# Shaping an antibody against a Ras-GEF domain

The starting design is an antibody Fv that sits across a mostly helical face of its target, the N-terminal Ras-GEF domain of *Dictyostelium discoideum* Ras guanine nucleotide exchange factor Q.

Target: DKDEVIAGERDKIIGLFTDISKVTGTQFLEEFLFTYHYYMTSVDLLENLKGRFNNPLMDQAAQSISILEENHDKVKIEQLSTHIRLRVINVIKKWIENHGYAFATDINLYQMLVDFIDGDVMSFSQRWGQYLKKAINDSG

Starting design: VH: QITLKESGPTLVKPTQTLTLTCTVSGFSLTSYDVHWIRQPPGKALEWLGVIESNGLKAYNAAFMSRLTITKDNSKNQVVLTMNNMDPVDTATYYCAREDPSSFALDYWGQGTLVTVSS VL: DIQMTQSPSSLSASVGDRVTITCKASQDISKRLAWYQQKPGKAPKLLIYDASTRYTGVPDRFSGSGYGTDFTFTISSLQPEDIATYFCQQYYIGEETFGQGTKLEIK

Modelled complex:
Amino acid sequence: DKDEVIAGERDKIIGLFTDISKVTGTQFLEEFLFTYHYYMTSVDLLENLKGRFNNPLMDQAAQSISILEENHDKVKIEQLSTHIRLRVINVIKKWIENHGYAFATDINLYQMLVDFIDGDVMSFSQRWGQYLKKAINDSG
Amino acid sequence: QITLKESGPTLVKPTQTLTLTCTVSGFSLTSYDVHWIRQPPGKALEWLGVIESNGLKAYNAAFMSRLTITKDNSKNQVVLTMNNMDPVDTATYYCAREDPSSFALDYWGQGTLVTVSS
Amino acid sequence: DIQMTQSPSSLSASVGDRVTITCKASQDISKRLAWYQQKPGKAPKLLIYDASTRYTGVPDRFSGSGYGTDFTFTISSLQPEDIATYFCQQYYIGEETFGQGTKLEIK
């Protein structure tokens, strides 16, 4: 649990849940959200999710992306990027709805979340941005 | 008064492309998301996809390779295009508006039956 | 993909009866579940959203409850005009899906 070694492990864990069609079910996401504080701070988790959201194809094999680009399959690249962004949104939604204690007790974290939703998420999709805002309000 | 109305062909041959138009009234496509849903005879409703007020699209993965949703905000029209139709695609096709506060589908068109047969 | 399983698939009841329909999601959908009424040859009408909130103009004999994976729709006193098929729908993140429907008939 040293900072440098843990940073590499955190990237793997976040990639697992945001690329999660790789057989990781919702049980693993719930278990992670229950236990993540053993691995990272809530600020660390949010910053990693924001990073994944803004660079969704980063952990894809360069080979796979190059093949899609050579085949001029921009639709598949856009669909993959959208899928990954929606996976990040799902993690944040679960965090707010079922594990939202961190946001209720840390005003800085809460403001970082609101800024991300009102900025990056709303710019991507007004529907999902409004959905997350509703999730915050519903969680009280 | 809020309405949605589907229009287009009622009979399509296998392999042809289906184009349906949803014409909306009483609300702006720049403020509301519109969904396409179909219902095969005697079967459950199937969600096809959505086009958001800002133009972002999301599709049911089972149809993603042959489905396109577009819109023209100034004409109040949302257009569904589905390639390579097959008899199993016979269904009543609906467009529906998403209410932005509930995120549920509060207004639906009457639907149009599309039959795919030789 | 989130699967929605309704039960029962059909139901016969008398006017005045309490009717209960259930819907089970294959994974946690929070409270993001709606109930629709569909009369023969007509489009669905929204009755309940967010599991338990009645849509505007819906009679108070219609109610819903649940959170997570298990949801219940209730008609407290069945009326003749309630003959219809009732569907649940999840609108959690991802692809939206509908239950198979419950056909309600009056004895």
């Amino acid at each position: 649990d040293k900072d440098e070694v843990i940073a590499g492990e955190r990237d793997k864990i976040i990639g697992l849940f945001t690329d999660i069609s790789k057989v990781t079910g919702t049980q693993f996401l719930e278990e992670f959200l229950f236990t993540y504080h053993y691995y990272m701070t809530s600020v660390d988790l949010l910053e990693n999710l924001k990073g994944r959201f803004n660079n969704p194809l980063m952990d894809q094999a360069a080979q796979s992306i190059s093949i899609l680009e050579e085949n001029h399959d921009k639709v598949k690249i856009e669909q993959l990027s959208t899928h990954i962004r929606l996976r990040v949104i799902n993690v944040i939604k679960k965090w707010i709805e079922n594990h939202g204690y961190a946001f209720a007790t840390d005003i800085n974290l809460y403001q970082m979340l609101v800024d991300f939703i009102d900025g990056d998420v709303m710019s991507f999709s007004q529907r999902w941005g409004q959905y997350l805002k509703k999730a915050i309000n519903d969680s009280g | 008064q809020i309405t949605l109305k589907e229009s287009g062909p009622t009979l399509v041959k296998p392999t042809q492309t289906l184009t349906l138009t949803c014409t909306v009234s009483g609300f702006s496509l720049t403020s509301y998301d519109v969904h396409w849903i179909r219902q095969p005879p005697g079967k459950a409703l199937e969600w096809l996809g959505v086009i958001e007020s800002n133009g972002l699209k999301a599709y049911n993965a089972a149809f993603m390779s042959r489905l396109t949703i577009t819109k023209d905000n100034s004409k109040n029209q949302v257009v569904l295009t589905m390639n390579n139709m097959d008899p199993v695609d016979t269904a009543t096709y609906y467009c529906a508006r998403e209410d932005p506060s509930s995120f549920a589908l509060d207004y639906w068109g009457q639907g149009t039956l599309v039959t795919v047969s030789s | 993909d989130i699967q929605m399983t309704q039960s029962p698939s059909s139901l016969s009841a008398s006017v005045g009866d309490r009717v209960t329909i259930t819907c089970k999601a294959s994974q946690d959908i929070s409270k993001r579940l709606a109930w629709y009424q569909q009369k023969p040859g007509k489009a669905p009408k929204l009755l309940i959203y967010d599991a338990s909130t009645r849509y505007t103009g819906v009679p108070d004999r219609f109610s819903g409850s649940g959170y997570g994976t298990d949801f219940t729709f209730t008609i407290s006193s069945l009326q003749p005009e309630d003959i219809a098929t009732y569907f649940c729908q999840q609108y959690y993140i991802g692809e939206e899906t509908f239950g198979q429907g419950t056909k309600l008939e009056i004895k």

Binder residues are marked VH or VL and numbered sequentially along each chain; unmarked residues are the target's. VH Glu98 and VL Glu96 form salt bridges with Arg127, CDR-H2 covers Phe124 through Gln126, and CDR-L3 meets Lys93 and Lys94. All structures and binding changes here are computed predictions, not observations. Each design modifies the template, the best design so far.

## 1. VH Leu56Phe, VL Ile93Thr, VL Glu96Ala

VH Leu56 rests on Phe124 and Ser125, VL Ile93 grazes Asn90, and VL Glu96 pairs with Arg127. Does binding rise after these replacements?

No, predicted binding stays flat. The phenylalanine keeps the same partners, and new hydrogen bonds from VH Glu52 to the target backbone may offset the lost salt bridge.

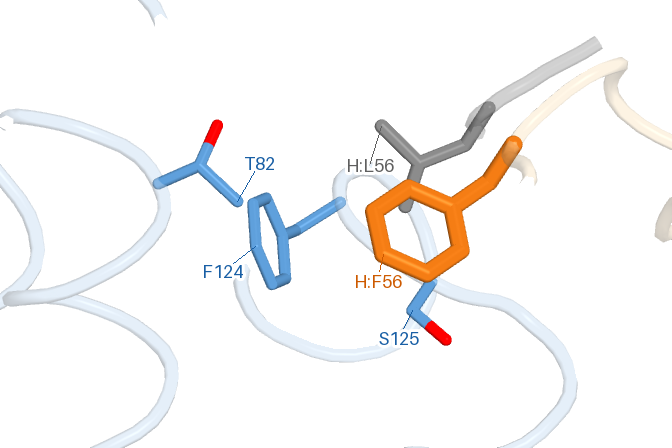
VH Leu56Phe beside Phe124 and Ser125, with the old side chain gray, the new orange and target residues blue. These views use one predicted model apiece and draw its polar contacts as dashes; some don't hold up in repeat predictions, and the text doesn't count them.

## 2. VH Leu56Arg, VL Tyr92Trp, VL Ile93Trp

VH Leu56 covers Phe124, VL Tyr92 lies against Lys93 and Lys94, and VL Ile93 brushes Trp128. Should this variant keep, gain or lose binding?

It is expected to lose heavily. No reliable pose emerges, so contacts cannot explain why; crowding by the tryptophans or a charge beside Phe124 are possibilities.

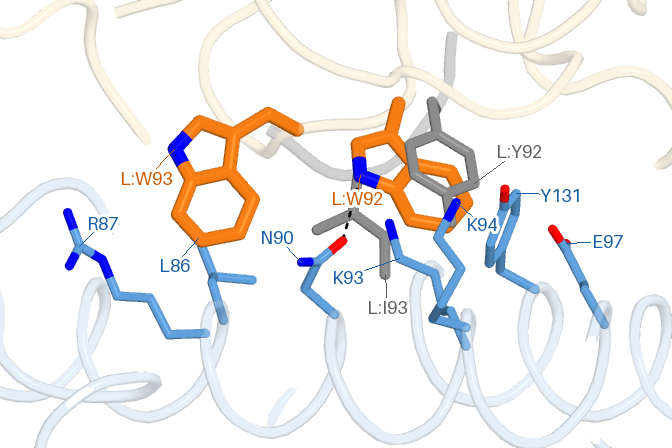
VL Tyr92Trp and VL Ile93Trp near Asn90, Lys93 and Lys94.

## 3. VH Asn54Lys, VH Phe103Tyr

VH Asn54 skims Ser123 through Gln126, while VH Phe103 contacts Gln130, Tyr131 and Lys134. With both replaced, how would the binder fare against the template?

Far better, the model predicts, and this becomes the template. The lysine lies along Gln126, the tyrosine meets Arg127 and Tyr131, and the backbones of VH Lys57 and VH Tyr59 hydrogen-bond to Gln79. Broader CDR-H2 contact may explain the gain, but neither replacement can be credited alone.

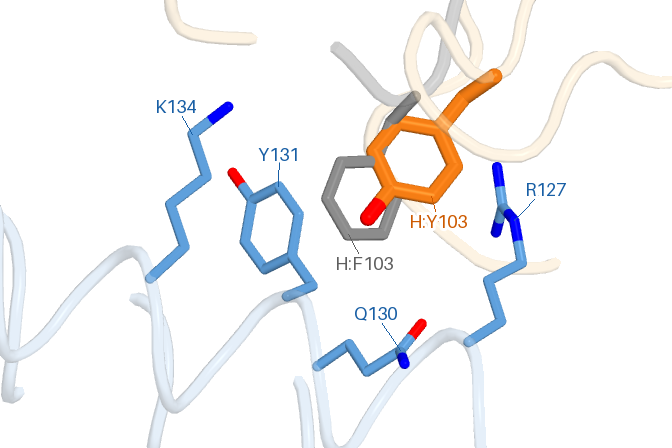
VH Phe103Tyr among Arg127, Gln130, Tyr131 and Lys134.

## 4. VH Ser53Gly, VL Tyr92Asp, VL Gly94Tyr

VH Ser53 now lacks a steady partner, VL Tyr92 touches Lys93, Lys94 and Glu97, and VL Gly94 hardly reaches Leu86 and Trp128. Good idea or bad for binding?

Good: predicted affinity rises, and all three carry forward. The aspartate forms a salt bridge with Lys93, despite nearby Glu97, and the new tyrosine covers Leu86, Arg127 and Trp128. VH Gly53 stays unengaged. A small polar partner for Lys93 and a side chain reaching Leu86 may both help.

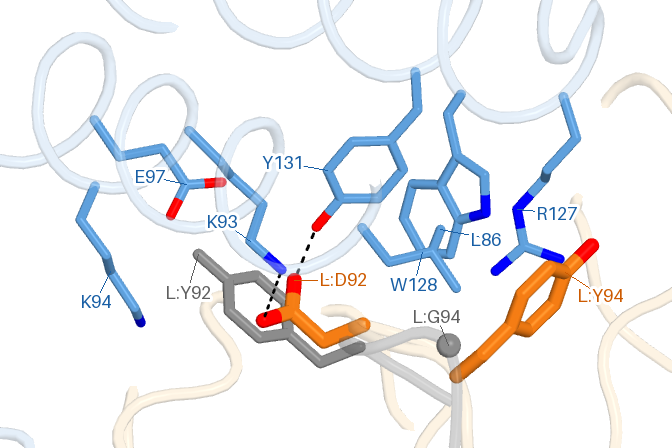
VL Tyr92Asp and VL Gly94Tyr with Leu86, Lys93, Arg127 and Trp128.

## 5. VH Asp33Ser

VH Asp33 only grazes Arg127. Does binding rise with serine there?

Yes, slightly, in the prediction, and serine joins the template. It makes no lasting contact, but VH Glu52 gains a hydrogen bond to the Gln126 backbone. Removing a charge may let that acidic residue settle.

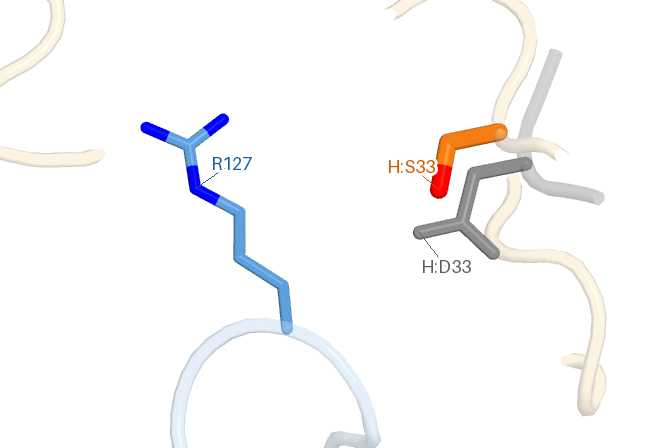
VH Asp33Ser near Arg127.

## 6. VH Lys54Asn, VL Tyr94Ser

VH Lys54 leans on Gln126, and VL Tyr94 on Leu86, Arg127 and Trp128. Is this variant expected to keep, gain or lose binding?

It is expected to keep it, and the template stands. The asparagine hydrogen-bonds to the backbone of Ser123 and Phe124, while the serine retains Leu86 and Trp128. Smaller polar residues apparently suffice.

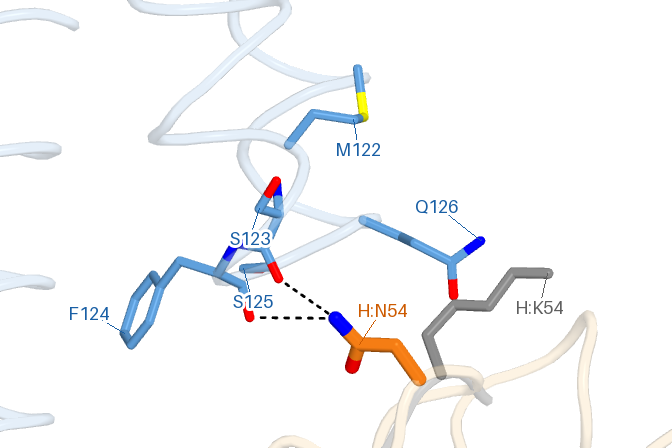
VH Lys54Asn alongside Met122 through Gln126.

## 7. VH Leu56Val, VH Tyr103Val, VL Asp28Lys

VH Leu56 contacts Phe124 and Ser125, VH Tyr103 spans Arg127 and Tyr131, and VL Asp28 pairs with Lys94. How would these replacements compare with the template?

Worse, by the computation. The pose shifts: VH Val56 trades Ser125 for Leu86, VH Val103 misses Tyr131, and VL Lys28 finds no partner. Shorter side chains and a positive charge near Lys94 could each contribute.

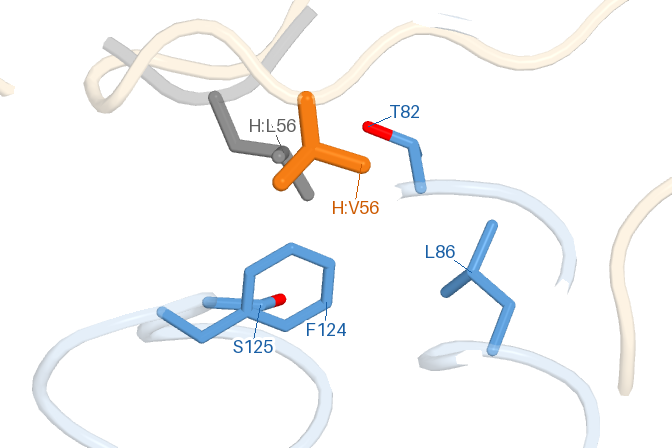
VH Leu56Val with Leu86, Phe124 and Ser125.

## 8. VH Tyr103Met

VH Tyr103 presses against Arg127 and Tyr131. Is methionine a good or bad idea?

Neither, really: modelled binding holds steady, so tyrosine stays. Methionine reaches both partners and Trp128, suggesting that reach matters more than an aromatic ring.

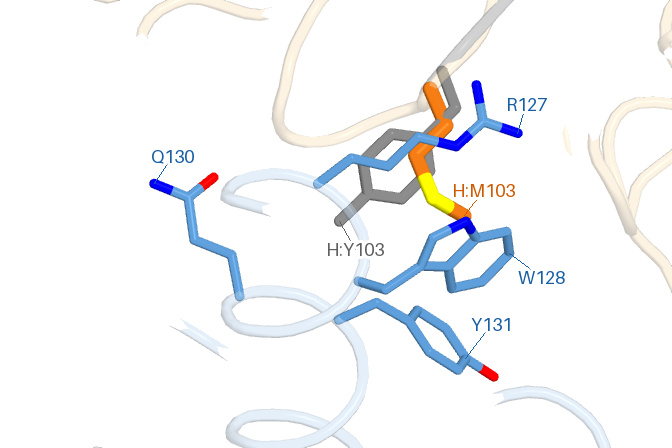
VH Tyr103Met beside Arg127, Trp128 and Tyr131.

## 9. VH Tyr103Phe

Does binding rise when this same tyrosine, against Arg127 and Tyr131, loses its hydroxyl?

No, it is predicted to stay level, leaving the template unchanged. Phenylalanine keeps both contacts and adds Gln130, so the hydroxyl seems dispensable here.

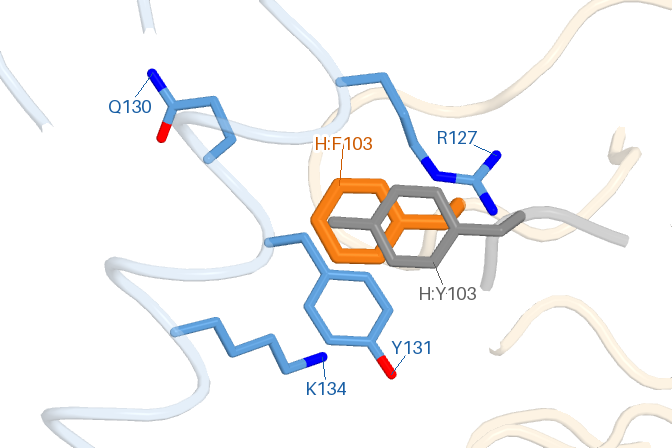
VH Tyr103Phe with Arg127, Gln130 and Tyr131.

## 10. VL Tyr94Ser

VL Tyr94 covers Leu86, Arg127 and Trp128. Would serine alone keep, gain or lose binding?

The expectation is that it keeps it, and the template is retained. Serine touches only Leu86, while VL Glu95 gains a hydrogen bond to His83, perhaps compensating for the ring.

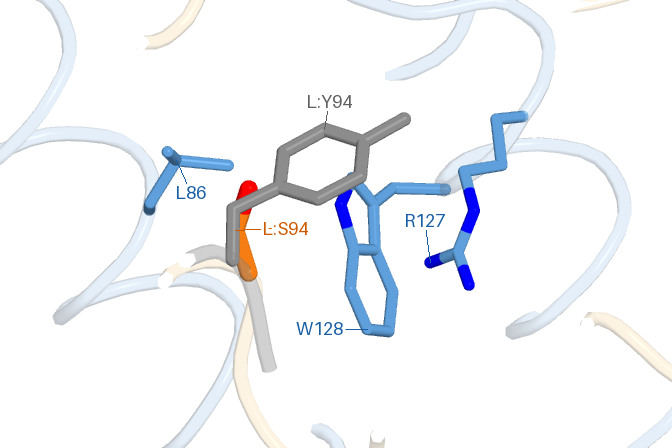
VL Tyr94Ser near Leu86, Arg127 and Trp128.

## 11. VH Tyr103Phe, VL Ile93Thr

VH Tyr103 meets Arg127 and Tyr131, and VL Ile93 rests on Asn90. Were the binder to carry both replacements, how would it fare?

It is predicted to bind worse than the template. Phenylalanine holds both partners, but threonine scarcely reaches Asn90, and VL Asp28 loses its salt bridge to Lys94. Design 9 points to the threonine as the likely cause, though design 1 tolerates it on a template where the isoleucine makes little contact.

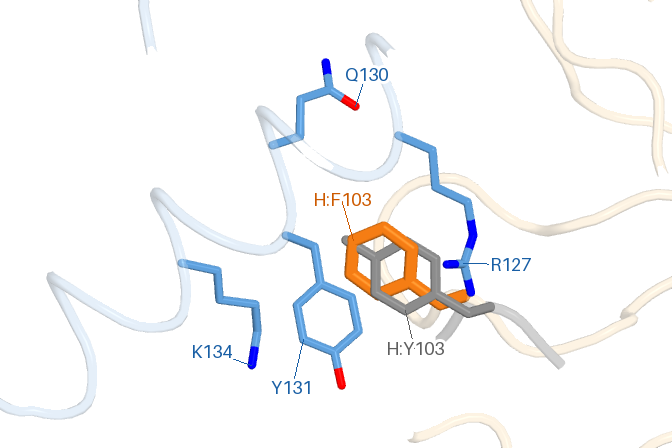
VH Tyr103Phe amid Arg127, Tyr131 and Lys134.

## 12. VL Arg32Lys

VL Arg32 pairs with Glu97 and hydrogen-bonds to Tyr131, close to the like charges of Lys93 and Lys94. Lysine: good idea or bad?

Neither, as computed binding barely moves, and arginine remains. Lysine keeps only the packing against Tyr131; reduced repulsion may balance the lost bonds.

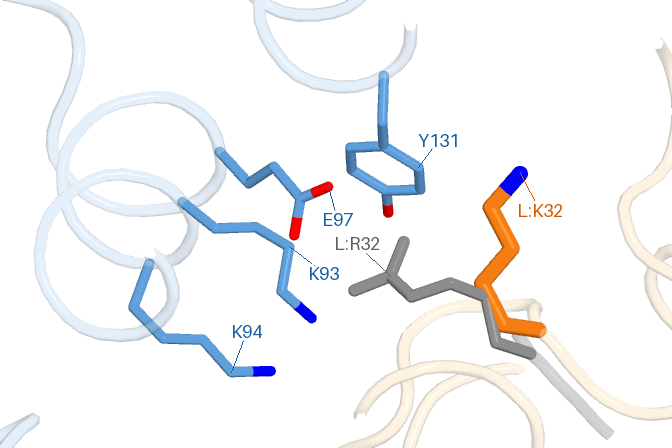
VL Arg32Lys with Lys93, Lys94, Glu97 and Tyr131.

## 13. VL Asp92Thr

VL Asp92 forms salt bridges with Lys93 and Lys94. Does threonine raise binding?

No, the prediction is about the same, so aspartate stays. Threonine hydrogen-bonds to Lys93 through both backbone and side chain, which apparently substitutes for the charge.

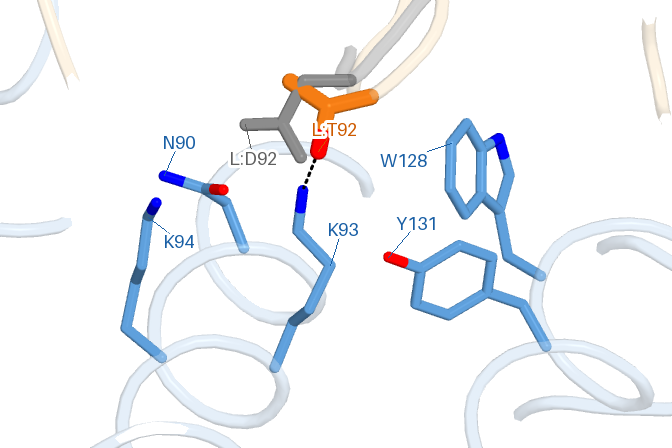
VL Asp92Thr beside Lys93 and Lys94.

## 14. VH Lys54Glu, VL Asp28Gln

VH Lys54 lies along Gln126, and VL Asp28 pairs with Lys94. Is binding likely to be kept, gained or lost?

The model expects a loss. Both new side chains merely brush those partners, and CDR-H2 loosens around Ser125. Either replacement could be responsible.

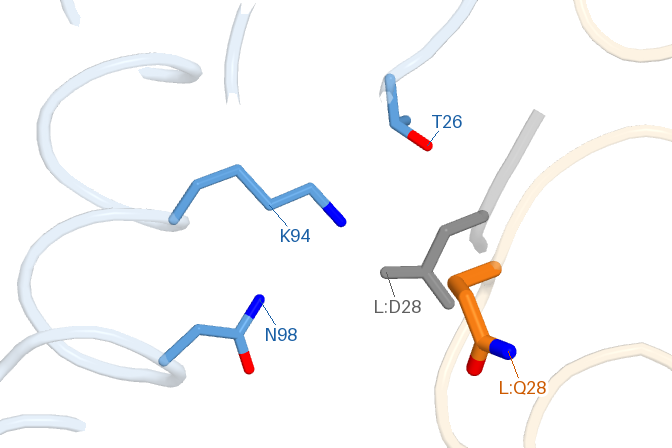
VL Asp28Gln near Thr26, Lys94 and Asn98.

## What this target wants

Design 5 is the best overall, predicted to bind far better than the start. It carries VH Asp33Ser, VH Ser53Gly, VH Asn54Lys, VH Phe103Tyr, VL Tyr92Asp and VL Gly94Tyr.

Final design: VH: QITLKESGPTLVKPTQTLTLTCTVSGFSLTSYSVHWIRQPPGKALEWLGVIEGKGLKAYNAAFMSRLTITKDNSKNQVVLTMNNMDPVDTATYYCAREDPSSYALDYWGQGTLVTVSS VL: DIQMTQSPSSLSASVGDRVTITCKASQDISKRLAWYQQKPGKAPKLLIYDASTRYTGVPDRFSGSGYGTDFTFTISSLQPEDIATYFCQQYDIYEETFGQGTKLEIK

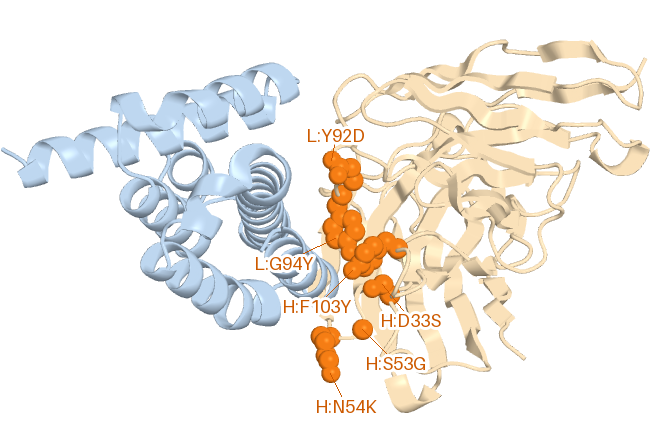
The final complex, target pale blue and binder pale orange, with replaced side chains as orange spheres.

The predictions favor an interface with acidic partners for Arg127, at VH Glu98 and VL Glu96, although design 1 tolerates losing the latter. VH 103 suits a side chain that reaches Tyr131: tyrosine, phenylalanine or methionine. Near Phe124 through Gln126, they favor VH Leu56, with lysine or asparagine at VH 54.

Along Leu86 through Lys94, they favor VL Asp28, a small polar residue at VL 92, VL Ile93 against Asn90, and tyrosine or serine at VL 94.

They discourage paired tryptophans at VL 92 and VL 93, arginine or valine at VH 56, valine at VH 103, glutamate at VH 54, and removing the acid at VL 28. Each warning comes from combined replacements, so individual blame remains uncertain.